# A minibinder against the strand face of ThiS

The binder covered a surface of short strands and adjoining loops on ThiS, a sulfur carrier protein from Veillonella. Valines and a phenylalanine formed a nonpolar patch there, bordered by glutamates and arginines.

Target sequence: MEIIVNGESKLVVSNQLSVILDALGYTGKRFVVELNGVIISKETYTTTVLTAADRLEIVSFVGGG

Starting minibinder, 82 residues: SAELAEIRRLVRELKSLIREQERLAGEEPPPRPVRIARAYIALIEQAEDLEENAEYIILSLRNQIRDVRRAIREQKARKAAQ

The predicted pose of the binder on its target:
Amino acid sequence: MEIIVNGESKLVVSNQLSVILDALGYTGKRFVVELNGVIISKETYTTTVLTAADRLEIVSFVGGG
Amino acid sequence: SAELAEIRRLVRELKSLIREQERLAGEEPPPRPVRIARAYIALIEQAEDLEENAEYIILSLRNQIRDVRRAIREQKARKAAQ
Repeated sequence: MEIIVNGESKLVVSNQLSVILDALGYTGKRFVVELNGVIISKETYTTTVLTAADRLEIVSFVGGG
Repeated sequence: SAELAEIRRLVRELKSLIREQERLAGEEPPPRPVRIARAYIALIEQAEDLEENAEYIILSLRNQIRDVRRAIREQKARKAAQ
């Protein structure tokens, strides 16, 4: 399914947020996830399910390089 | 420290700009620079050791303040032209 991550369309093979974050290379403790305008707590990553066209903003102190 | 004080000042300024954008937008969803700024403030407030990345945080906050200010000016200009 297709979702929007940091303003860019991405094809993902899972609808589970925790799996999507791992596939995108987001690990560790220094990022915040916003889903469709709502900041998602770390405790709910494994229970948060996305649908097509959902919008993720993933923010960290250090950019992707 | 001076860096922590500057971070706190910049966060306060960014929060003020976000409130201004919210008043202009009413119930419309915020533009992406505002969404990023909200998430970044949340990241700062969760962090236990801001000093490790203080220079990057200060630069990022300054850039976000500029981006949010531009978004507000553009929104005002569009409304004035209507």

Binder helix 2 lay across the strands, with R32 and R35 facing target E57 and E34, and A39, Y40 and L43 against target V59. Helix 3 and the preceding loop helped surround target F61. Below, target residues are labelled as such, and all others are the binder's.

Every structure was computed, and every binding outcome was inferred from those structures without measurement. Each round was compared with the parent sequence, the best design up to that point.

## The region around target R30 and F61

In round 1, A47T was a predicted gain for binding and entered the parent sequence. Both alanine and threonine at this loop position rested against target F61, while nearby Q46 acquired a hydrogen bond to the backbone of target F31. The larger threonine may have adjusted how the end of helix 2 sat on the target.

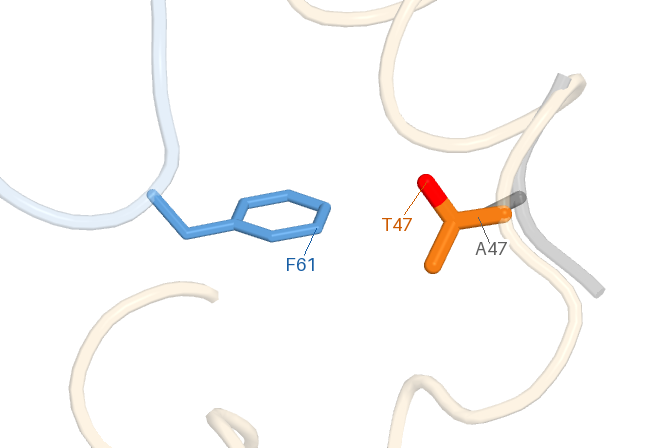
A47T beside target F61, with the old side chain in gray, the new one in orange and the target's residues in blue. The close-ups each come from a single predicted structure, whose polar contacts are dashed; the text counts only contacts that most of the models share.

With E52P in round 2, predicted affinity held, and the parent sequence was retained. Proline removed a salt bridge between helix 3 and target R30, and the Q46 hydrogen bond disappeared. New packing of T47 on target R30 and Y40 on target V59 may have compensated, or the bridge may have contributed little.

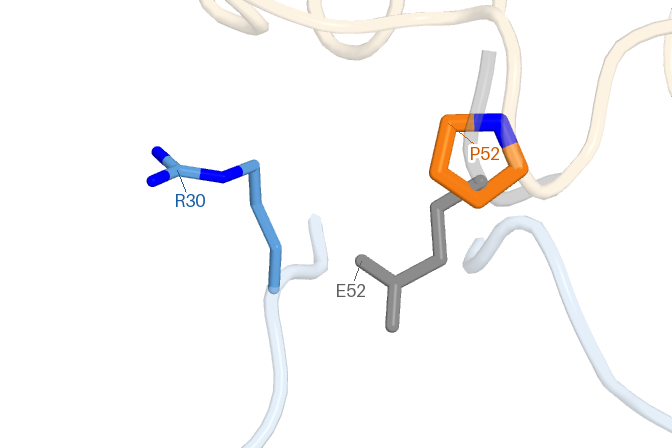
E52P beside target R30.

Round 3 tested L43Y: a far worse binder by prediction, and it was discarded. Leucine had reached from helix 2 into the middle of the site, contacting target R30, F31, V32, V59, S60 and F61. With tyrosine, the binder could not be placed reliably, suggesting that this space did not accommodate a large ring with a polar tip.

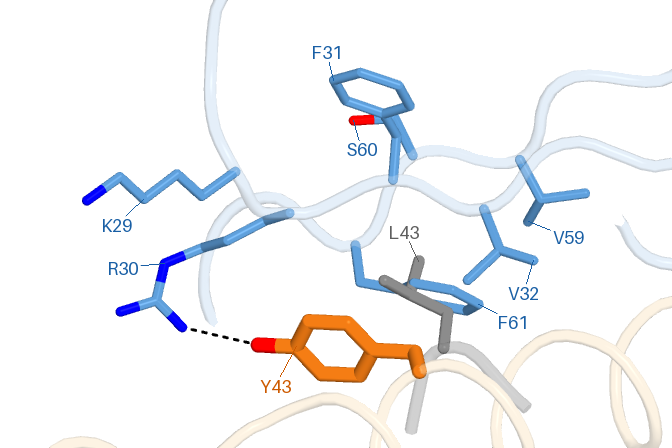
L43Y among target K29, R30, F31, V32, V59, S60 and F61.

The D49N variant of round 4 showed neither gain nor loss in modelled binding and was not adopted. The loop aspartate had only grazed target R30, and asparagine made no lasting contact. The Q46 hydrogen bond was again lost, so neither it nor the charge at position 49 appeared essential.

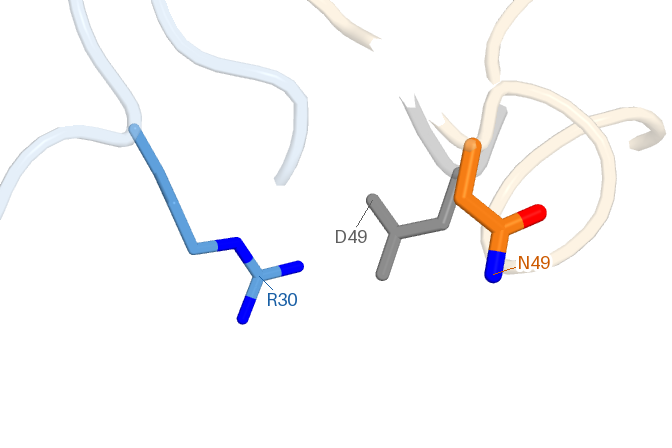
D49N beside target R30.

In round 5, Y56Q was a gain for computed binding and was carried forward. On helix 3, tyrosine had brushed target F61 and G63, and glutamine touched target F61 and V62 just as lightly. Y40 gained packing on target V59, while L50 lost its contact with target F61. These small shifts did not clearly explain the improvement.

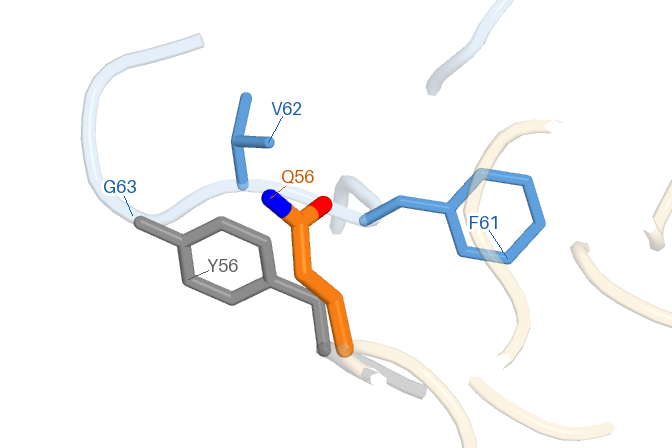
Y56Q near target F61, V62 and G63.

As a result of Q46E and Q56H in round 6, predicted affinity decreased, and both were rejected. Glutamate lacks glutamine's amide donor, and the hydrogen bond to the backbone of target F31 gave way to glancing contacts with target F31, V32 and K42. H56 made no stable contact, and N53 lost a hydrogen bond to target R30. Either mutation could have been responsible.

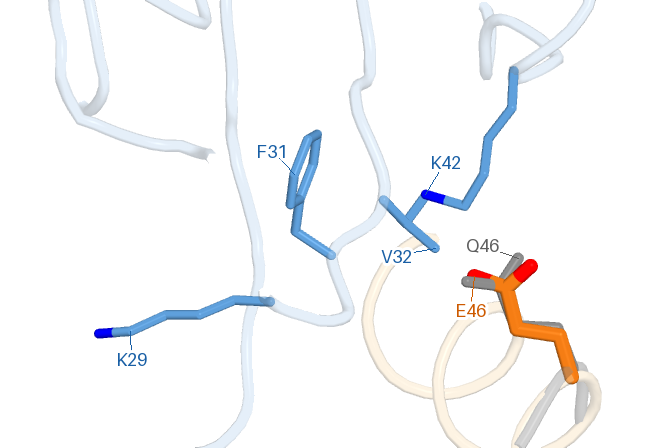
Q46E near target K29, F31, V32 and K42.

## The charged edge and the neighboring nonpolar patch

Round 7 combined P29E and N53I: a better predicted binder, which became the parent sequence. Where the loop proline had made no consistent contact, glutamate formed a salt bridge with target R55. On helix 3, isoleucine gave up asparagine's hydrogen bond to target R30 but offered target F61 a fully nonpolar partner. A42 lost its packing on target V32. Both mutations were chemically plausible contributors, and their effects were not separated.

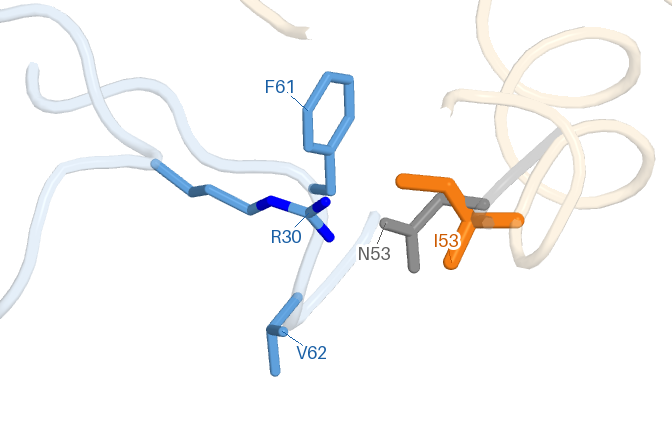
N53I beside target R30, F61 and V62.

The R35I variant of round 8 was dropped, as it was expected to bind far worse. Arginine on helix 2 had formed salt bridges with target E34 and E57, despite lying near the positive target R55. Isoleucine pressed against both glutamates without balancing their charge, a likely reason for the loss. A new bridge from R38 to target E34 did not rescue the design, and Q46 lost a hydrogen bond to the backbone of target K29.

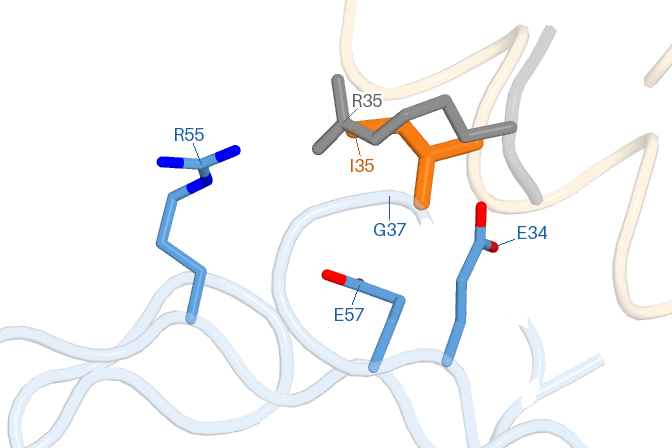
R35I among target E34, G37, R55 and E57.

## Helix 2 across the target strands

In round 9, A42V with L59R was a modelled gain for binding, and both joined the parent sequence. Alanine on helix 2 had scarcely reached target V32, whereas valine packed against it. Position 59 on helix 3 had no regular target contact before or after, and the bond from Q46 to target K29 was lost. Better nonpolar packing was the simplest explanation, although A42V was not tested alone.

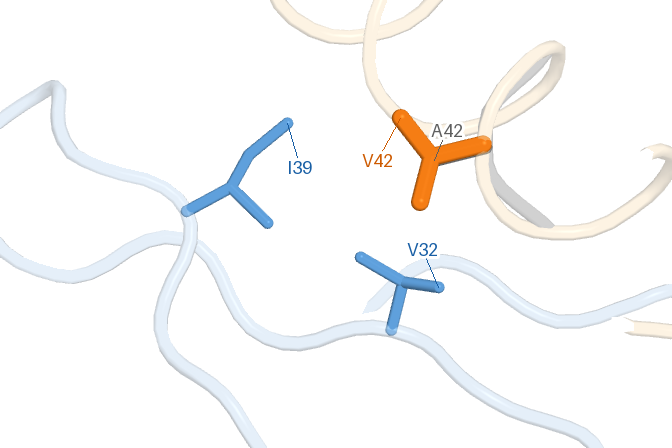
A42V beside target V32 and I39.

As a result of Y40R in round 10, computed affinity decreased, so tyrosine stayed. Its ring had lain against target V59 and F61. Arginine kept the valine contact and hydrogen-bonded to the backbone of target S60, but no longer packed on the phenylalanine. The polar bond was apparently a poor exchange for aromatic packing.

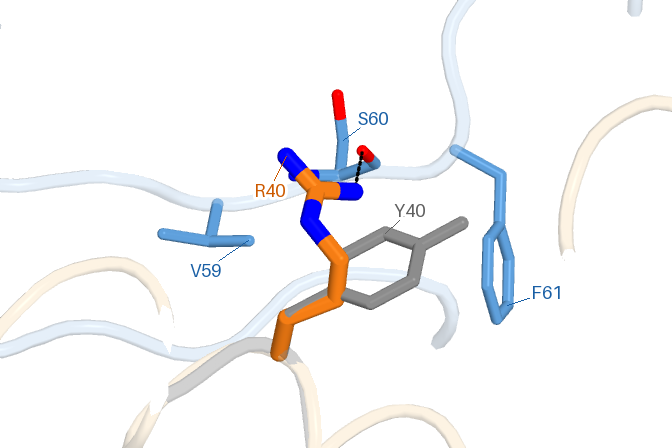
Y40R beside target V59, S60 and F61.

Round 11 paired A39W with T47S: a far worse binder in the prediction, and neither was kept. Alanine had sat against target V59 and threonine against target F61, but the variant had no dependable bound arrangement. Tryptophan was plausibly too bulky to fit between helix and strands, though a cost from serine could not be excluded.

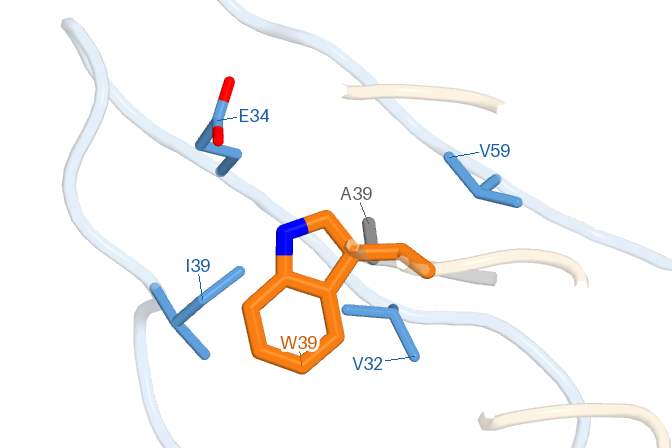
A39W among target V32, E34, I39 and V59.

The R32H and Y40R variant of round 12 was discarded, with far weaker predicted binding. R32 had packed on target N6 and E57, hydrogen-bonding to the backbone of the former and forming a salt bridge with the latter. The shorter, mostly neutral histidine made only a hydrogen bond to target E57. R40 behaved as before, and I36 gained packing on target E57 and V59. The loss exceeded that of Y40R alone, implying an added cost from R32H.

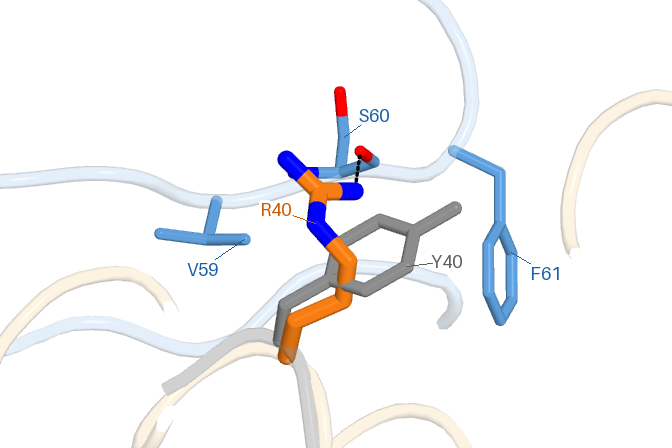
Y40R in the double mutant, with target V59, S60 and F61.

In round 13, A39N with Q56S was a predicted loss for binding and was set aside. Asparagine kept alanine's contact with target V59 and added a hydrogen bond to target E34, on which R35 stopped packing, while V42 reached target I39. Serine lost the hydrogen bond that Q56 made to the backbone of target F61 in this parent sequence. Crowding at position 39, shorter reach at 56, or both may have mattered.

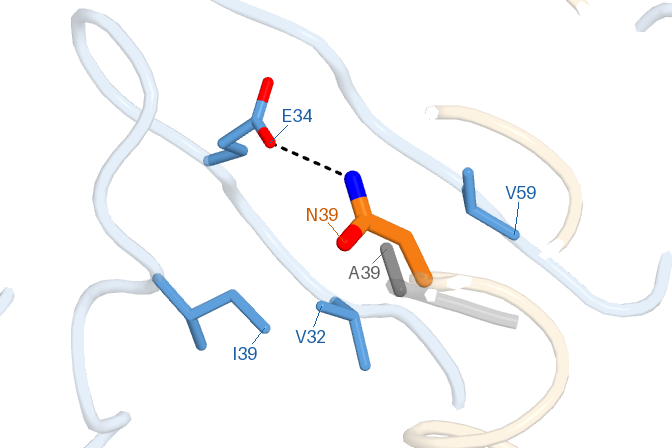
A39N among target V32, E34, I39 and V59.

Following R32H and E48T in round 14, modelled affinity decreased, and the parent sequence stood. Histidine again replaced arginine's network with a hydrogen bond to target E57, on which I36 also packed. Loop position 48 only skimmed target R30 with either side chain, making R32H the likelier cause.

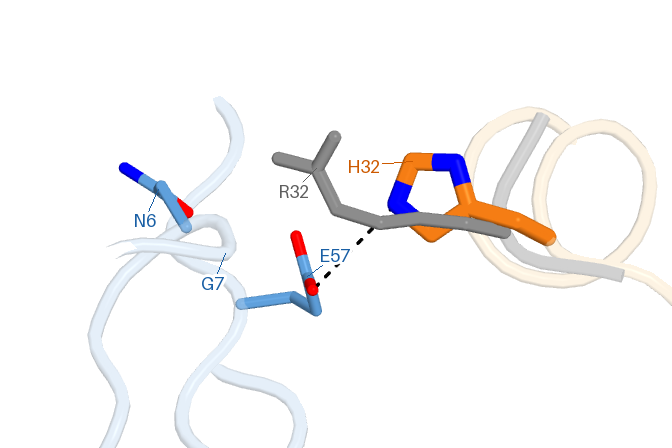
R32H beside target N6, G7 and E57.

Round 15 introduced R38Y and L43Y: a far worse computed binder, which was rejected. R38 had made only marginal contact with target I39, while L43 occupied the center of the site. No trustworthy complex emerged, as with L43Y alone, so little could be learned about R38Y.

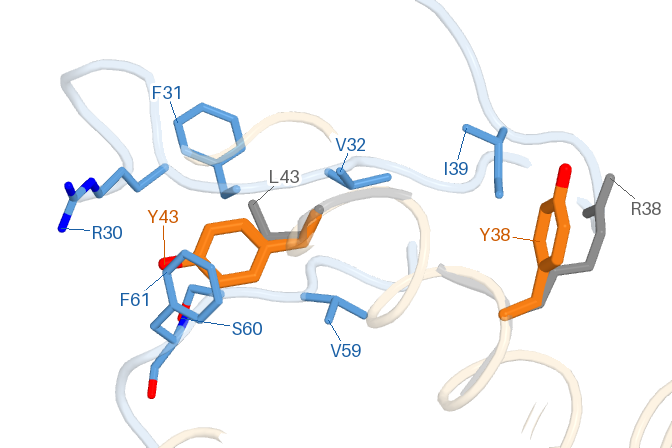
L43Y and R38Y laid onto the earlier design's pose, with target R30, F31, V32, I39, V59, S60 and F61.

## The center of the site and its flanking loops

The E29P and L43I variant of round 16 was predicted to bind far worse and was dropped. Proline removed the salt bridge to target R55. Isoleucine, which branches closer to the backbone, kept most of leucine's contacts but missed target S60. Although A39 gained packing on target V32 and I53 on target R30, T47 left target F61, and R32 and Q56 lost their hydrogen bonds to the target backbone. This suggested a shift of the binder that could not be assigned to either mutation.

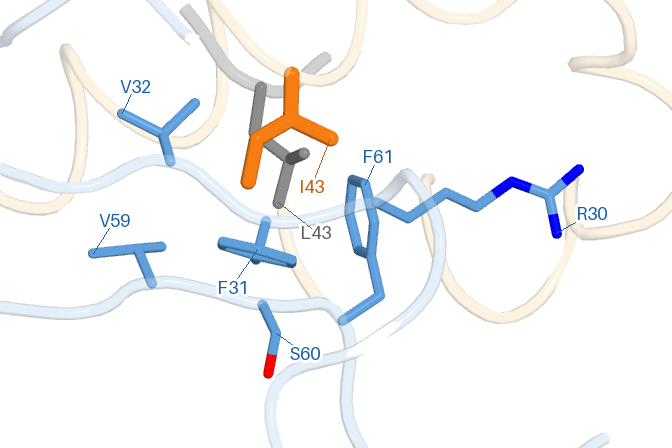
L43I among target R30, F31, V32, V59, S60 and F61.

In round 17, E29P with T47D was a large loss for predicted binding and was not retained. The bridge to target R55 again vanished, as did the R32 and Q56 bonds to the target backbone. Aspartate traded threonine's packing on target F61 for a salt bridge to target R30. E52 and the D49 backbone also engaged that arginine, and Y40 bonded to the backbone of target S60. These polar additions apparently did not offset the losses, though the share of each mutation remained unknown.

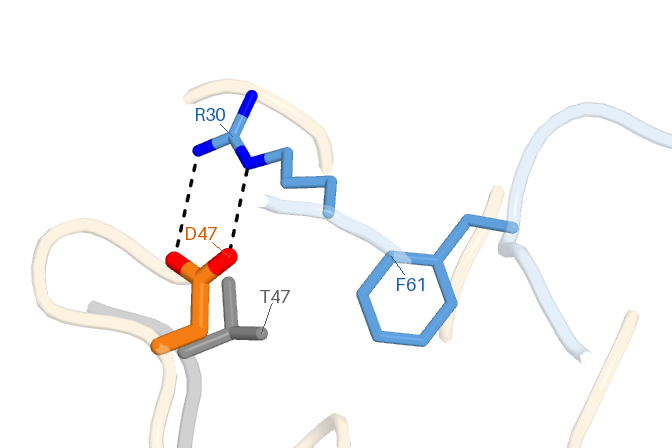
T47D beside target R30 and F61.

## The whole interface

The best design came from round 9 and carried P29E, A42V, A47T, N53I, Y56Q and L59R. It was predicted to bind far better than the starting design, with a confidently modelled interface.

Final sequence: SAELAEIRRLVRELKSLIREQERLAGEEEPPRPVRIARAYIVLIEQTEDLEEIAEQIIRSLRNQIRDVRRAIREQKARKAAQ

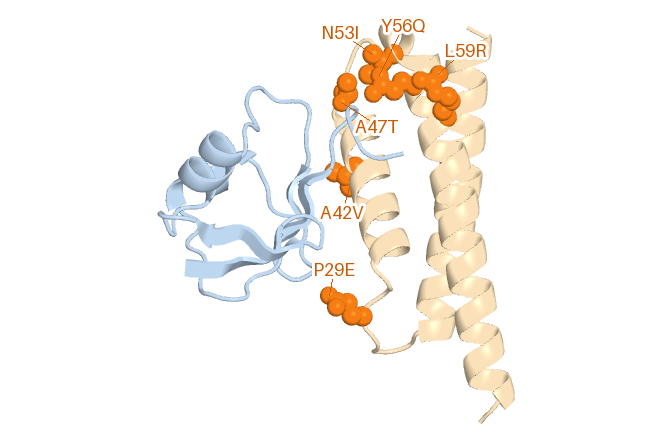
The final complex, with the target in pale blue, the binder in pale orange and side chains that differ from the start as orange spheres.

The predictions favored a closely fitted nonpolar center on helix 2: leucine at 43, a small alanine at 39 against target V59, valine at 42 against target V32, and tyrosine at 40 spanning target V59 and F61. Around target F61, the preferred design packed I44, T47, I53 and I57, with Q56 bonding to its backbone. At the charged edge, the predictions favored arginines at 32 and 35 opposite target E57 and E34, and glutamate at 29 opposite target R55. Support for positions 29, 39, 42 and 53 came only from paired mutations, and 44 and 57 were never varied.

The predictions argued against a bulky ring at 43 and probably at 39, against shorter, uncharged replacements for the arginines at 32 and 35, and against giving up packing on target F61 in return for polar contacts.